The binder covers a largely helical surface of a bacterial N-(5'-phosphoribosyl)anthranilate isomerase, where nonpolar side chains lie among acidic and polar ones. Structures and outcomes here are computed rather than measured, so every judgment of binding rests on a predicted interface.

Target sequence: MKVKFCGLTGPEDISVANELKPDYVGFVFAGKKRRVTDEQAAALRSLLCHHIPAVGVFAAEPVEHILQLVISGTIQVVQLHGREDKTYIKKLRTQCDVPLIKAFSVADAADIEAAEQSDADLILLDNGAGGTGRVFPWHLLRLIKRPYILAGGLNLCNVKKAMAYAPYALDVSSGIESNGRKDAAKMRAFMRLVRSQ

Starting binder sequence: MKKEELKKEYKKNFKKALKLRKEVQKLAEELNKFMKSNPPRSPEVMKKIIEMFEKLVGASKKLKKVVKKLIKLIKELKK

Predicted starting complex, target first:
Amino acid sequence: MKVKFCGLTGPEDISVANELKPDYVGFVFAGKKRRVTDEQAAALRSLLCHHIPAVGVFAAEPVEHILQLVISGTIQVVQLHGREDKTYIKKLRTQCDVPLIKAFSVADAADIEAAEQSDADLILLDNGAGGTGRVFPWHLLRLIKRPYILAGGLNLCNVKKAMAYAPYALDVSSGIESNGRKDAAKMRAFMRLVRSQ
Amino acid sequence: MKKEELKKEYKKNFKKALKLRKEVQKLAEELNKFMKSNPPRSPEVMKKIIEMFEKLVGASKKLKKVVKKLIKLIKELKK
Repeated sequence: MKVKFCGLTGPEDISVANELKPDYVGFVFAGKKRRVTDEQAAALRSLLCHHIPAVGVFAAEPVEHILQLVISGTIQVVQLHGREDKTYIKKLRTQCDVPLIKAFSVADAADIEAAEQSDADLILLDNGAGGTGRVFPWHLLRLIKRPYILAGGLNLCNVKKAMAYAPYALDVSSGIESNGRKDAAKMRAFMRLVRSQ
Repeated sequence: MKKEELKKEYKKNFKKALKLRKEVQKLAEELNKFMKSNPPRSPEVMKKIIEMFEKLVGASKKLKKVVKKLIKLIKELKK
């Protein structure tokens, strides 16, 4: 089971990631919470083990800015977390080759169908935009046929239940935090639960 | 700017980028080594980690500026 630690912002977060070796880390360039600047992300990338891909998380970002981060080597994977449509994805593809994740907020079966039809290399299934702290109805995961990243409200209490759906990867952010900061003990415990198999 | 001048400016900035890349790598290695030694996270140790990280961010910022200039120069050389 692959693991992504998302929303890393400081050198201590990277030190723990280098110890635990998640399959991905995420740098968030959108919104205000857990956001990094280009320079901070480049610095964090330089601390991160070369074998761990960094995922840049964007929402409606100009393609030119994403390309700069890819070309500089700051990120190795692009995650689109806004309302980017098939035309946006096609445009991005003509200008870069990196793996592409598209996130979908899931409330019902129609959202699963939209995710199935995505031209992204991987889909990410997230809780609805307004419902922080709630997981979406996971019984809807039975409808998805393609590999997916499961996100939204994952934590130490629900990760084993999430694993039963056999996602391609688990994406965790707030569920490994204390007081708005990444918590090394929670990160270690999360990895132990996932890798105990 | 004449083509010969553009080529000179490109070579100058390319050398600068290589030097900055080595500096970024060195600063990153030093910070990783310090954190991996696991000193107790006293206020003084945390202050040192922050200072080392800010130096690394500063070097990364300088490198970003030079890389942007190189990209601009390449576009000008292509006409």

The starting design is a 79-residue minibinder that meets the target with two helices and the loop between them. Each candidate is made from the template, the best design so far, and compared with it. All edits are to the binder.

The first candidate carries Phe53→Leu, and the predicted verdict is a large loss. In the second helix, Phe53 rests against the target's Pro11, Ala43, Leu44 and Leu47, whereas with leucine the binder cannot be placed reliably. The smaller side chain probably underfills this nonpolar patch.

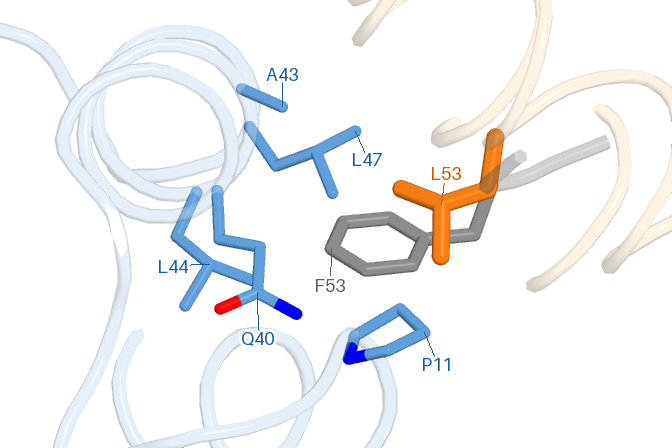
Phe53→Leu near the target's Pro11, Ala43, Leu44 and Leu47, with the old side chain gray, the new one orange and target residues blue. Each close-up shows one of several predicted models, with close polar atoms joined by dashes; a bond that most other predictions lack is treated as absent in the text.

With Phe53→Met, the binder is predicted to hold the target far less tightly. Methionine still reaches the target's Pro11, Ala43 and Leu44 but gives up Leu47, which the binder's Ala28 now touches. A flexible chain seems a poor substitute for a broad, rigid ring.

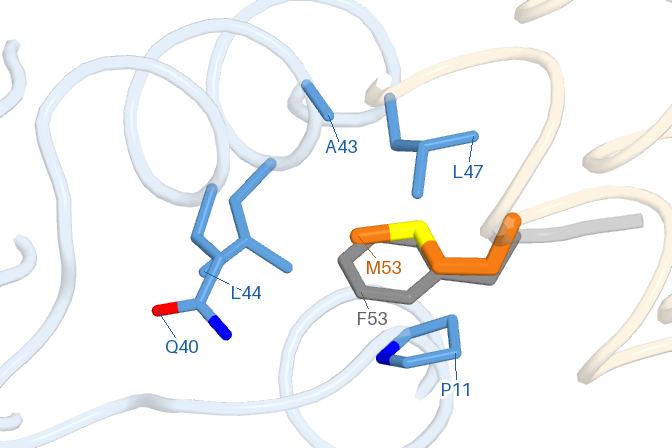
Phe53→Met beside the target's Pro11, Ala43, Leu44 and Leu47.

Against the template, Met35→Ile loses on predicted binding. Met35, in the first helix, spans the target's Pro11, Glu12 and Ser15. Isoleucine keeps only Pro11, and the binder's Ile49 loses its own contact with that proline. The shorter, branched side chain apparently lacks the necessary reach.

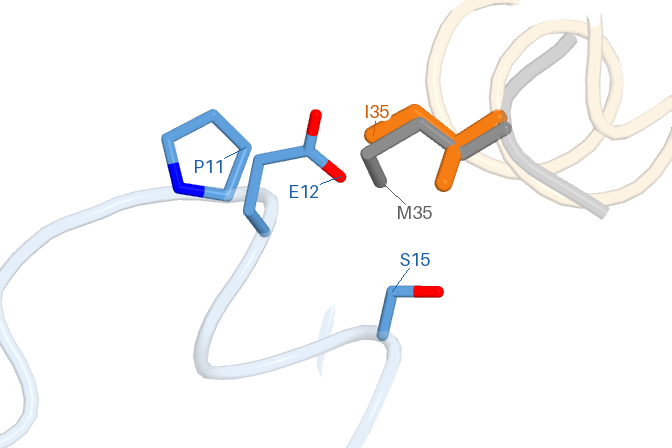
Met35→Ile with the target's Pro11, Glu12 and Ser15.

Where Leu56→Arg is made, modelled affinity falls steeply. Leu56 lies a helical turn from Phe53 and shares the target's Ala43 and Leu47 with it, while the arginine candidate has no dependable docked position. Burying a charge against these nonpolar residues is probably costly.

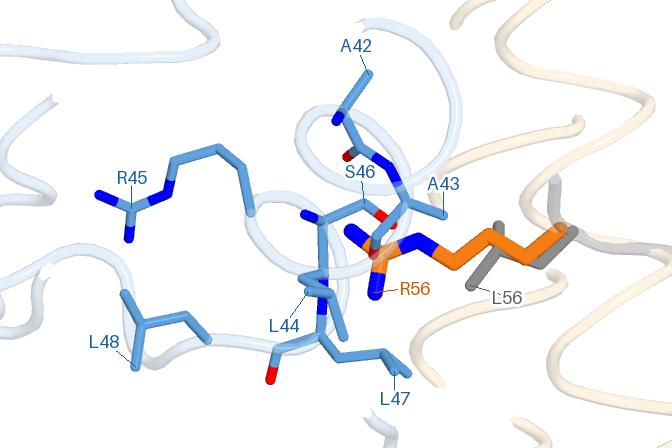
Leu56→Arg, overlaid on the template's pose, near the target's Ala43, Ser46 and Leu47.

In silico, the Arg41→Tyr candidate improves on the template's affinity. This loop residue trades a salt bridge with the target's Glu12 for packing against the same glutamate, and the binder's Lys64 stops packing on the target's Glu39. An exposed ion pair competes with water, so a ring covering the glutamate may be worth more. This candidate becomes the template.

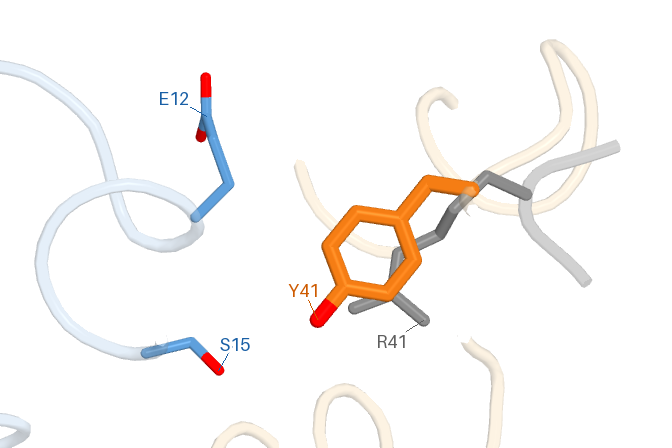
Arg41→Tyr beside the target's Glu12 and Ser15.

Glu54→Asn leaves an equally good binder by prediction. Neither residue at this second-helix position makes lasting contact with the target, which probably explains why removing the charge matters little. The template is unchanged.

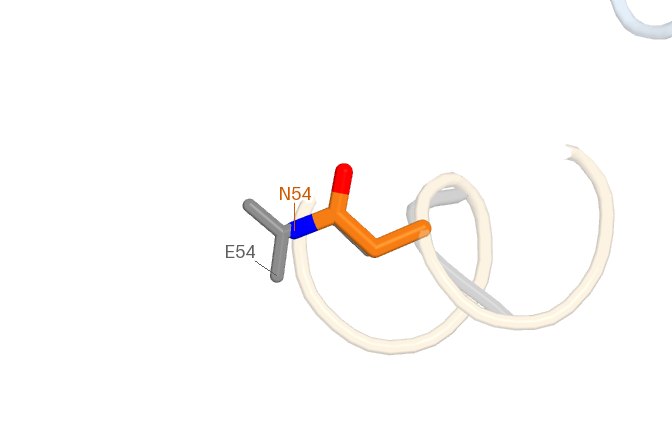
Glu54→Asn, with no target residue close enough to be drawn.

For Tyr41→Arg with Ser42→Thr, the computed verdict is a loss. Arginine restores the salt bridge to the target's Glu12, and the binder's Lys64 again packs on the target's Glu39. Neither serine nor threonine at the neighboring loop position engages the target steadily. Given the earlier gain from tyrosine alone, its removal is the likelier cause.

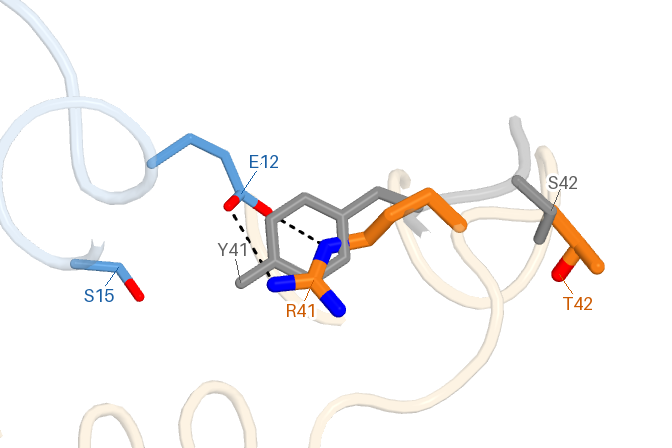
Tyr41→Arg and Ser42→Thr near the target's Glu12 and Ser15.

With Val57→Ala and Ser60→Arg, the modelled binder appears to bind much less tightly. In the template's second helix, Val57 meets the target's Glu39, Gln40 and Ala43, while Ser60 only grazes its Glu39, Ala42 and Ala43. The candidate yields no trustworthy complex. Lost packing at 57, crowding at 60, or both could be responsible.

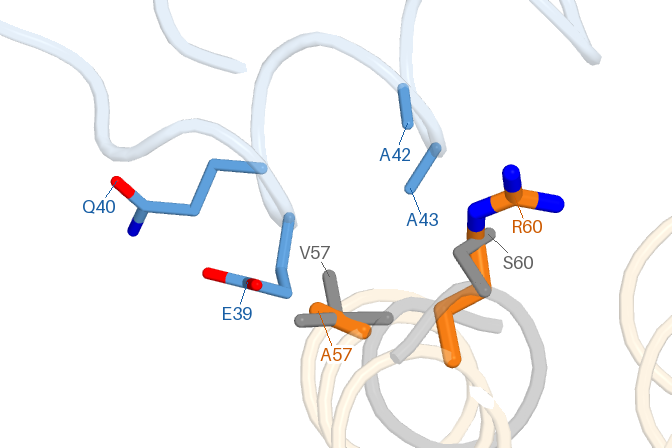
Val57→Ala and Ser60→Arg facing the target's Glu39, Gln40, Ala42 and Ala43.

Against the template, Ser60→Ala with Lys64→Leu likely wins on predicted binding. Ala60 settles onto the target's Ala42 and Ala43, and Leu64 replaces salt bridges to the target's Asp38 and Glu39 with packing against those residues and Ala42. Farther along the helix, the binder's Val67 now meets the target's Ser72, and its Lys68 and Ile71 meet the target's Gln68. A less polar face may let the helix lie closer, though neither edit can be credited alone. Both pass into the template.

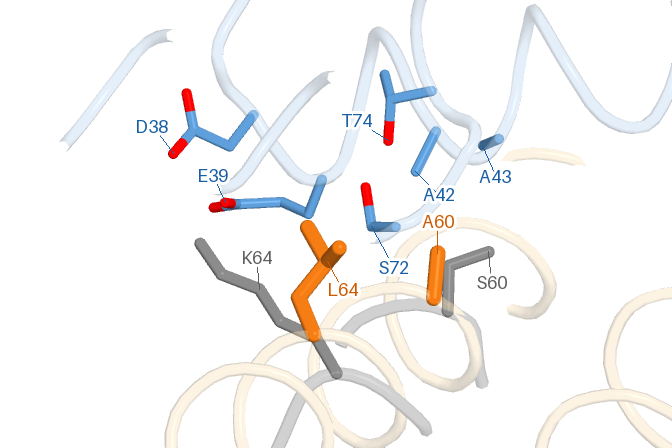
Ser60→Ala and Lys64→Leu with the target's Asp38, Glu39, Ala42, Ala43 and Ser72.

Where Phe53→Tyr and Leu56→Trp are made together, predicted affinity drops sharply. The original pair shares the target's Ala43 and Leu47, but the new pair leaves the binder's placement uncertain. A buried hydroxyl at 53 or excess bulk at 56 might disturb the fit, and this candidate cannot separate the two.

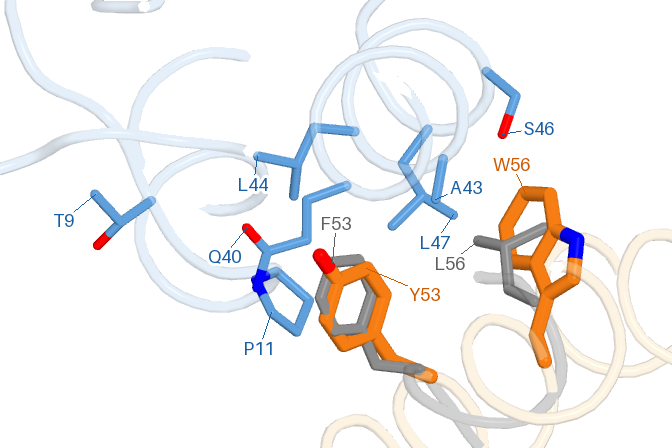
Phe53→Tyr and Leu56→Trp around the target's Pro11, Ala43, Leu44 and Leu47.

In silico, the candidate with Phe53→Trp and Leu56→Met is on par with the template. Trp53 retains the phenylalanine's partners and adds the target's Gln40, while Met56 keeps the target's Ala43 and Leu47. Elsewhere, the binder's Ala60 shifts from the target's Ala42 to Glu39, and Tyr41 and Val57 lose the target's Glu12 and Ala43, respectively. A larger aromatic evidently fits, at least beside a flexible neighbor, but the template stands.

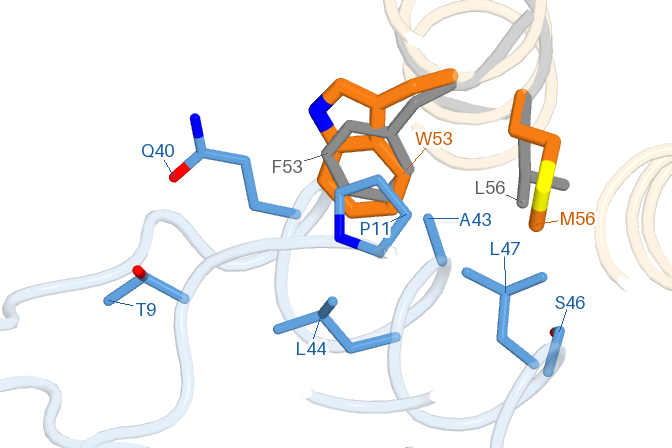
Phe53→Trp and Leu56→Met around the target's Pro11, Gln40, Ala43, Leu44 and Leu47.

Ala60→Arg leaves a weaker binder in the prediction. Arginine still touches the target's Ala42 and Ala43, but the binder's Val57 loses the target's Gln40, and Leu64 loses the target's Asp38 and Ala42. The long side chain probably props the helix away, which may also have contributed when Arg60 accompanied Ala57.

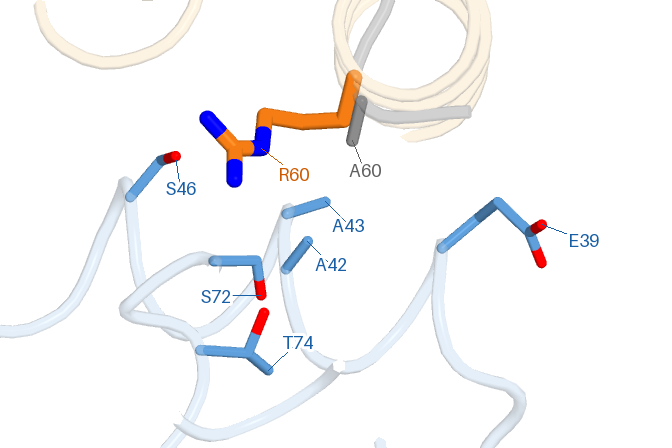
Ala60→Arg near the target's Glu39, Ala42, Ala43 and Ser46.

For Val57→Asp with Lys61→Tyr, the predicted verdict is neutral. Asp57 gives up the target's Gln40 and Ala43 and brings a like charge close to its Glu39, while Tyr61 packs on Glu39 as lysine did. The contacts do not explain why this carries no apparent cost. Neither edit is retained.

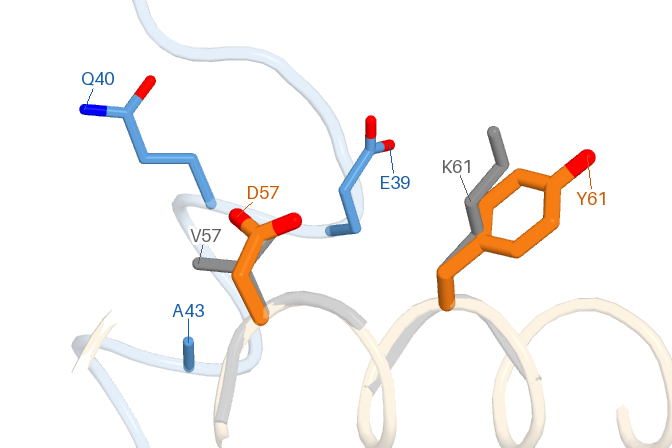
Val57→Asp and Lys61→Tyr beside the target's Glu39, Gln40 and Ala43.

With Leu31→Ile and Val57→Ile, the binder is expected to bind about as tightly as before. Ile31, in the first helix, preserves contact with the target's Leu47, and Ile57 keeps the target's Glu39 and Gln40 but not Ala43. Both edits conserve nonpolar character, consistent with the tie, and the template stays.

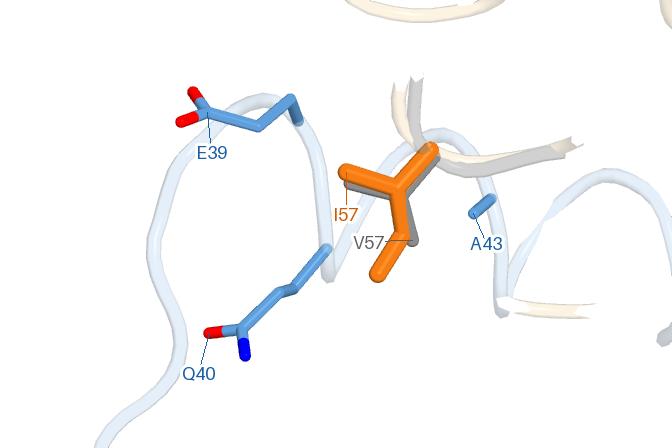
Val57→Ile with the target's Glu39, Gln40 and Ala43.

Against the template, Arg21→Lys with Asn32→Leu likely ties on computed binding. In the first helix, Arg21 merely brushes the target's Ser72, and lysine has no stable partner. Leu32 still packs on the target's Leu47 but cannot make the asparagine's hydrogen bond to its backbone. That bond seems dispensable, or is offset by nonpolar contact. The edits are not kept.

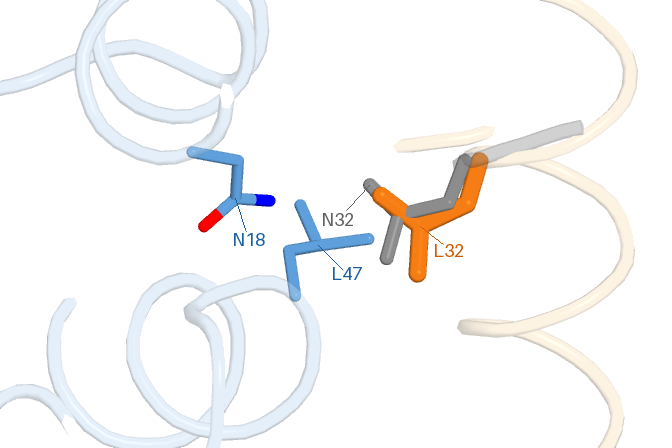
Asn32→Leu near the target's Asn18 and Leu47.

Where Asn32→Asp and Leu56→Val are made, modelled affinity is roughly preserved. Asp32 loses the backbone hydrogen bond and only skims the target's Asn18 and Leu47. Val56 keeps the target's Ala43 without reaching Leu47, and the binder's Ala60 loses Ala43. The thinner contacts do not account for the tie, although valine does keep position 56 nonpolar. The template again stands.

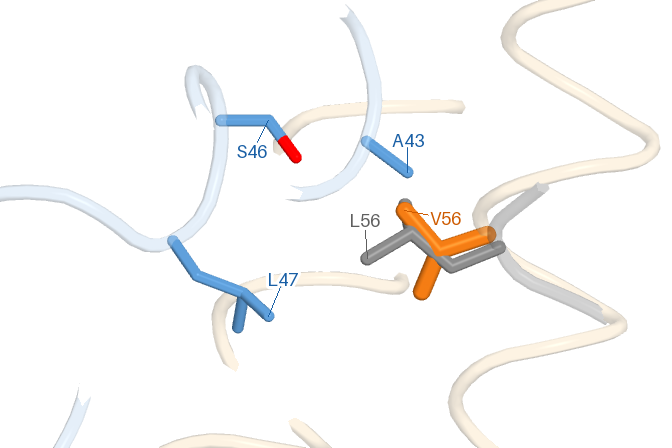
Leu56→Val facing the target's Ala43, Ser46 and Leu47.

In silico, Leu64→Met with Lys68→Asn matches the template's affinity. Met64 covers the target's Asp38, Glu39 and Ala42 as leucine does, and Asn68 maintains contact with the target's Gln68. This stretch of the second helix seems to accept different side chains that offer similar packing. Neither edit is carried forward.

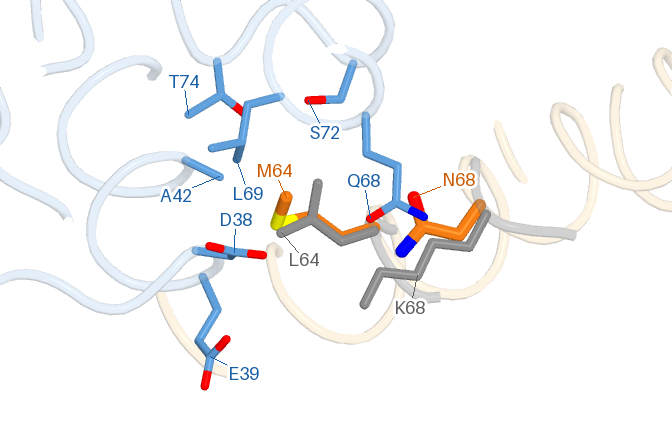
Leu64→Met and Lys68→Asn with the target's Asp38, Glu39, Ala42 and Gln68.

The best design overall therefore carries Arg41→Tyr, Ser60→Ala and Lys64→Leu. It is predicted to bind far better than the starting design, with a confidently modelled interface in which Tyr41 also hydrogen-bonds to the target's Ser15.

Final binder sequence: MKKEELKKEYKKNFKKALKLRKEVQKLAEELNKFMKSNPPYSPEVMKKIIEMFEKLVGAAKKLLKVVKKLIKLIKELKK

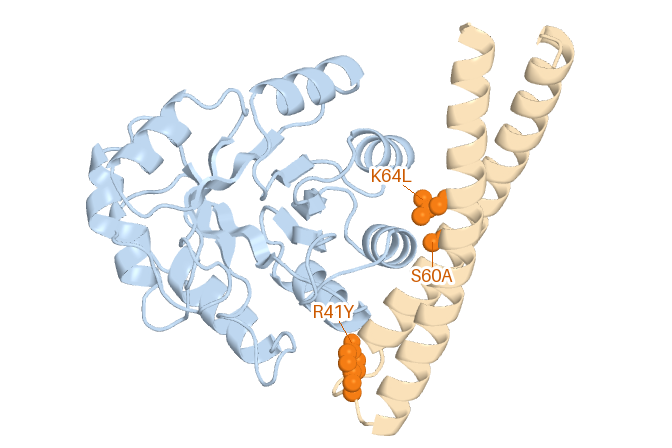
The final complex, with the target pale blue, the binder pale orange and side chains that differ from the start shown as orange spheres.

The predictions favor a binder anchored on the target's Pro11, Ala43, Leu44 and Leu47. Binder position 53 calls for a broad aromatic, either phenylalanine or, alongside Met56, tryptophan. Position 56 suits a medium nonpolar side chain, and methionine is preferred to isoleucine at 35 for reaching across the target's Pro11 and Ser15. Around the target's acidic residues, the models favor packing over salt bridges: tyrosine at 41 against Glu12, and leucine or methionine at 64 over Asp38 and Glu39, paired with a small alanine at 60 facing the target's Ala42 and Ala43.

Binder positions 32, 54, 57, 61 and 68 appear more tolerant in the combinations tried. The predictions argue against leucine or methionine at 53, tyrosine at 53 together with tryptophan at 56, and arginine at 56 or 60, where the second helix lies close against the target.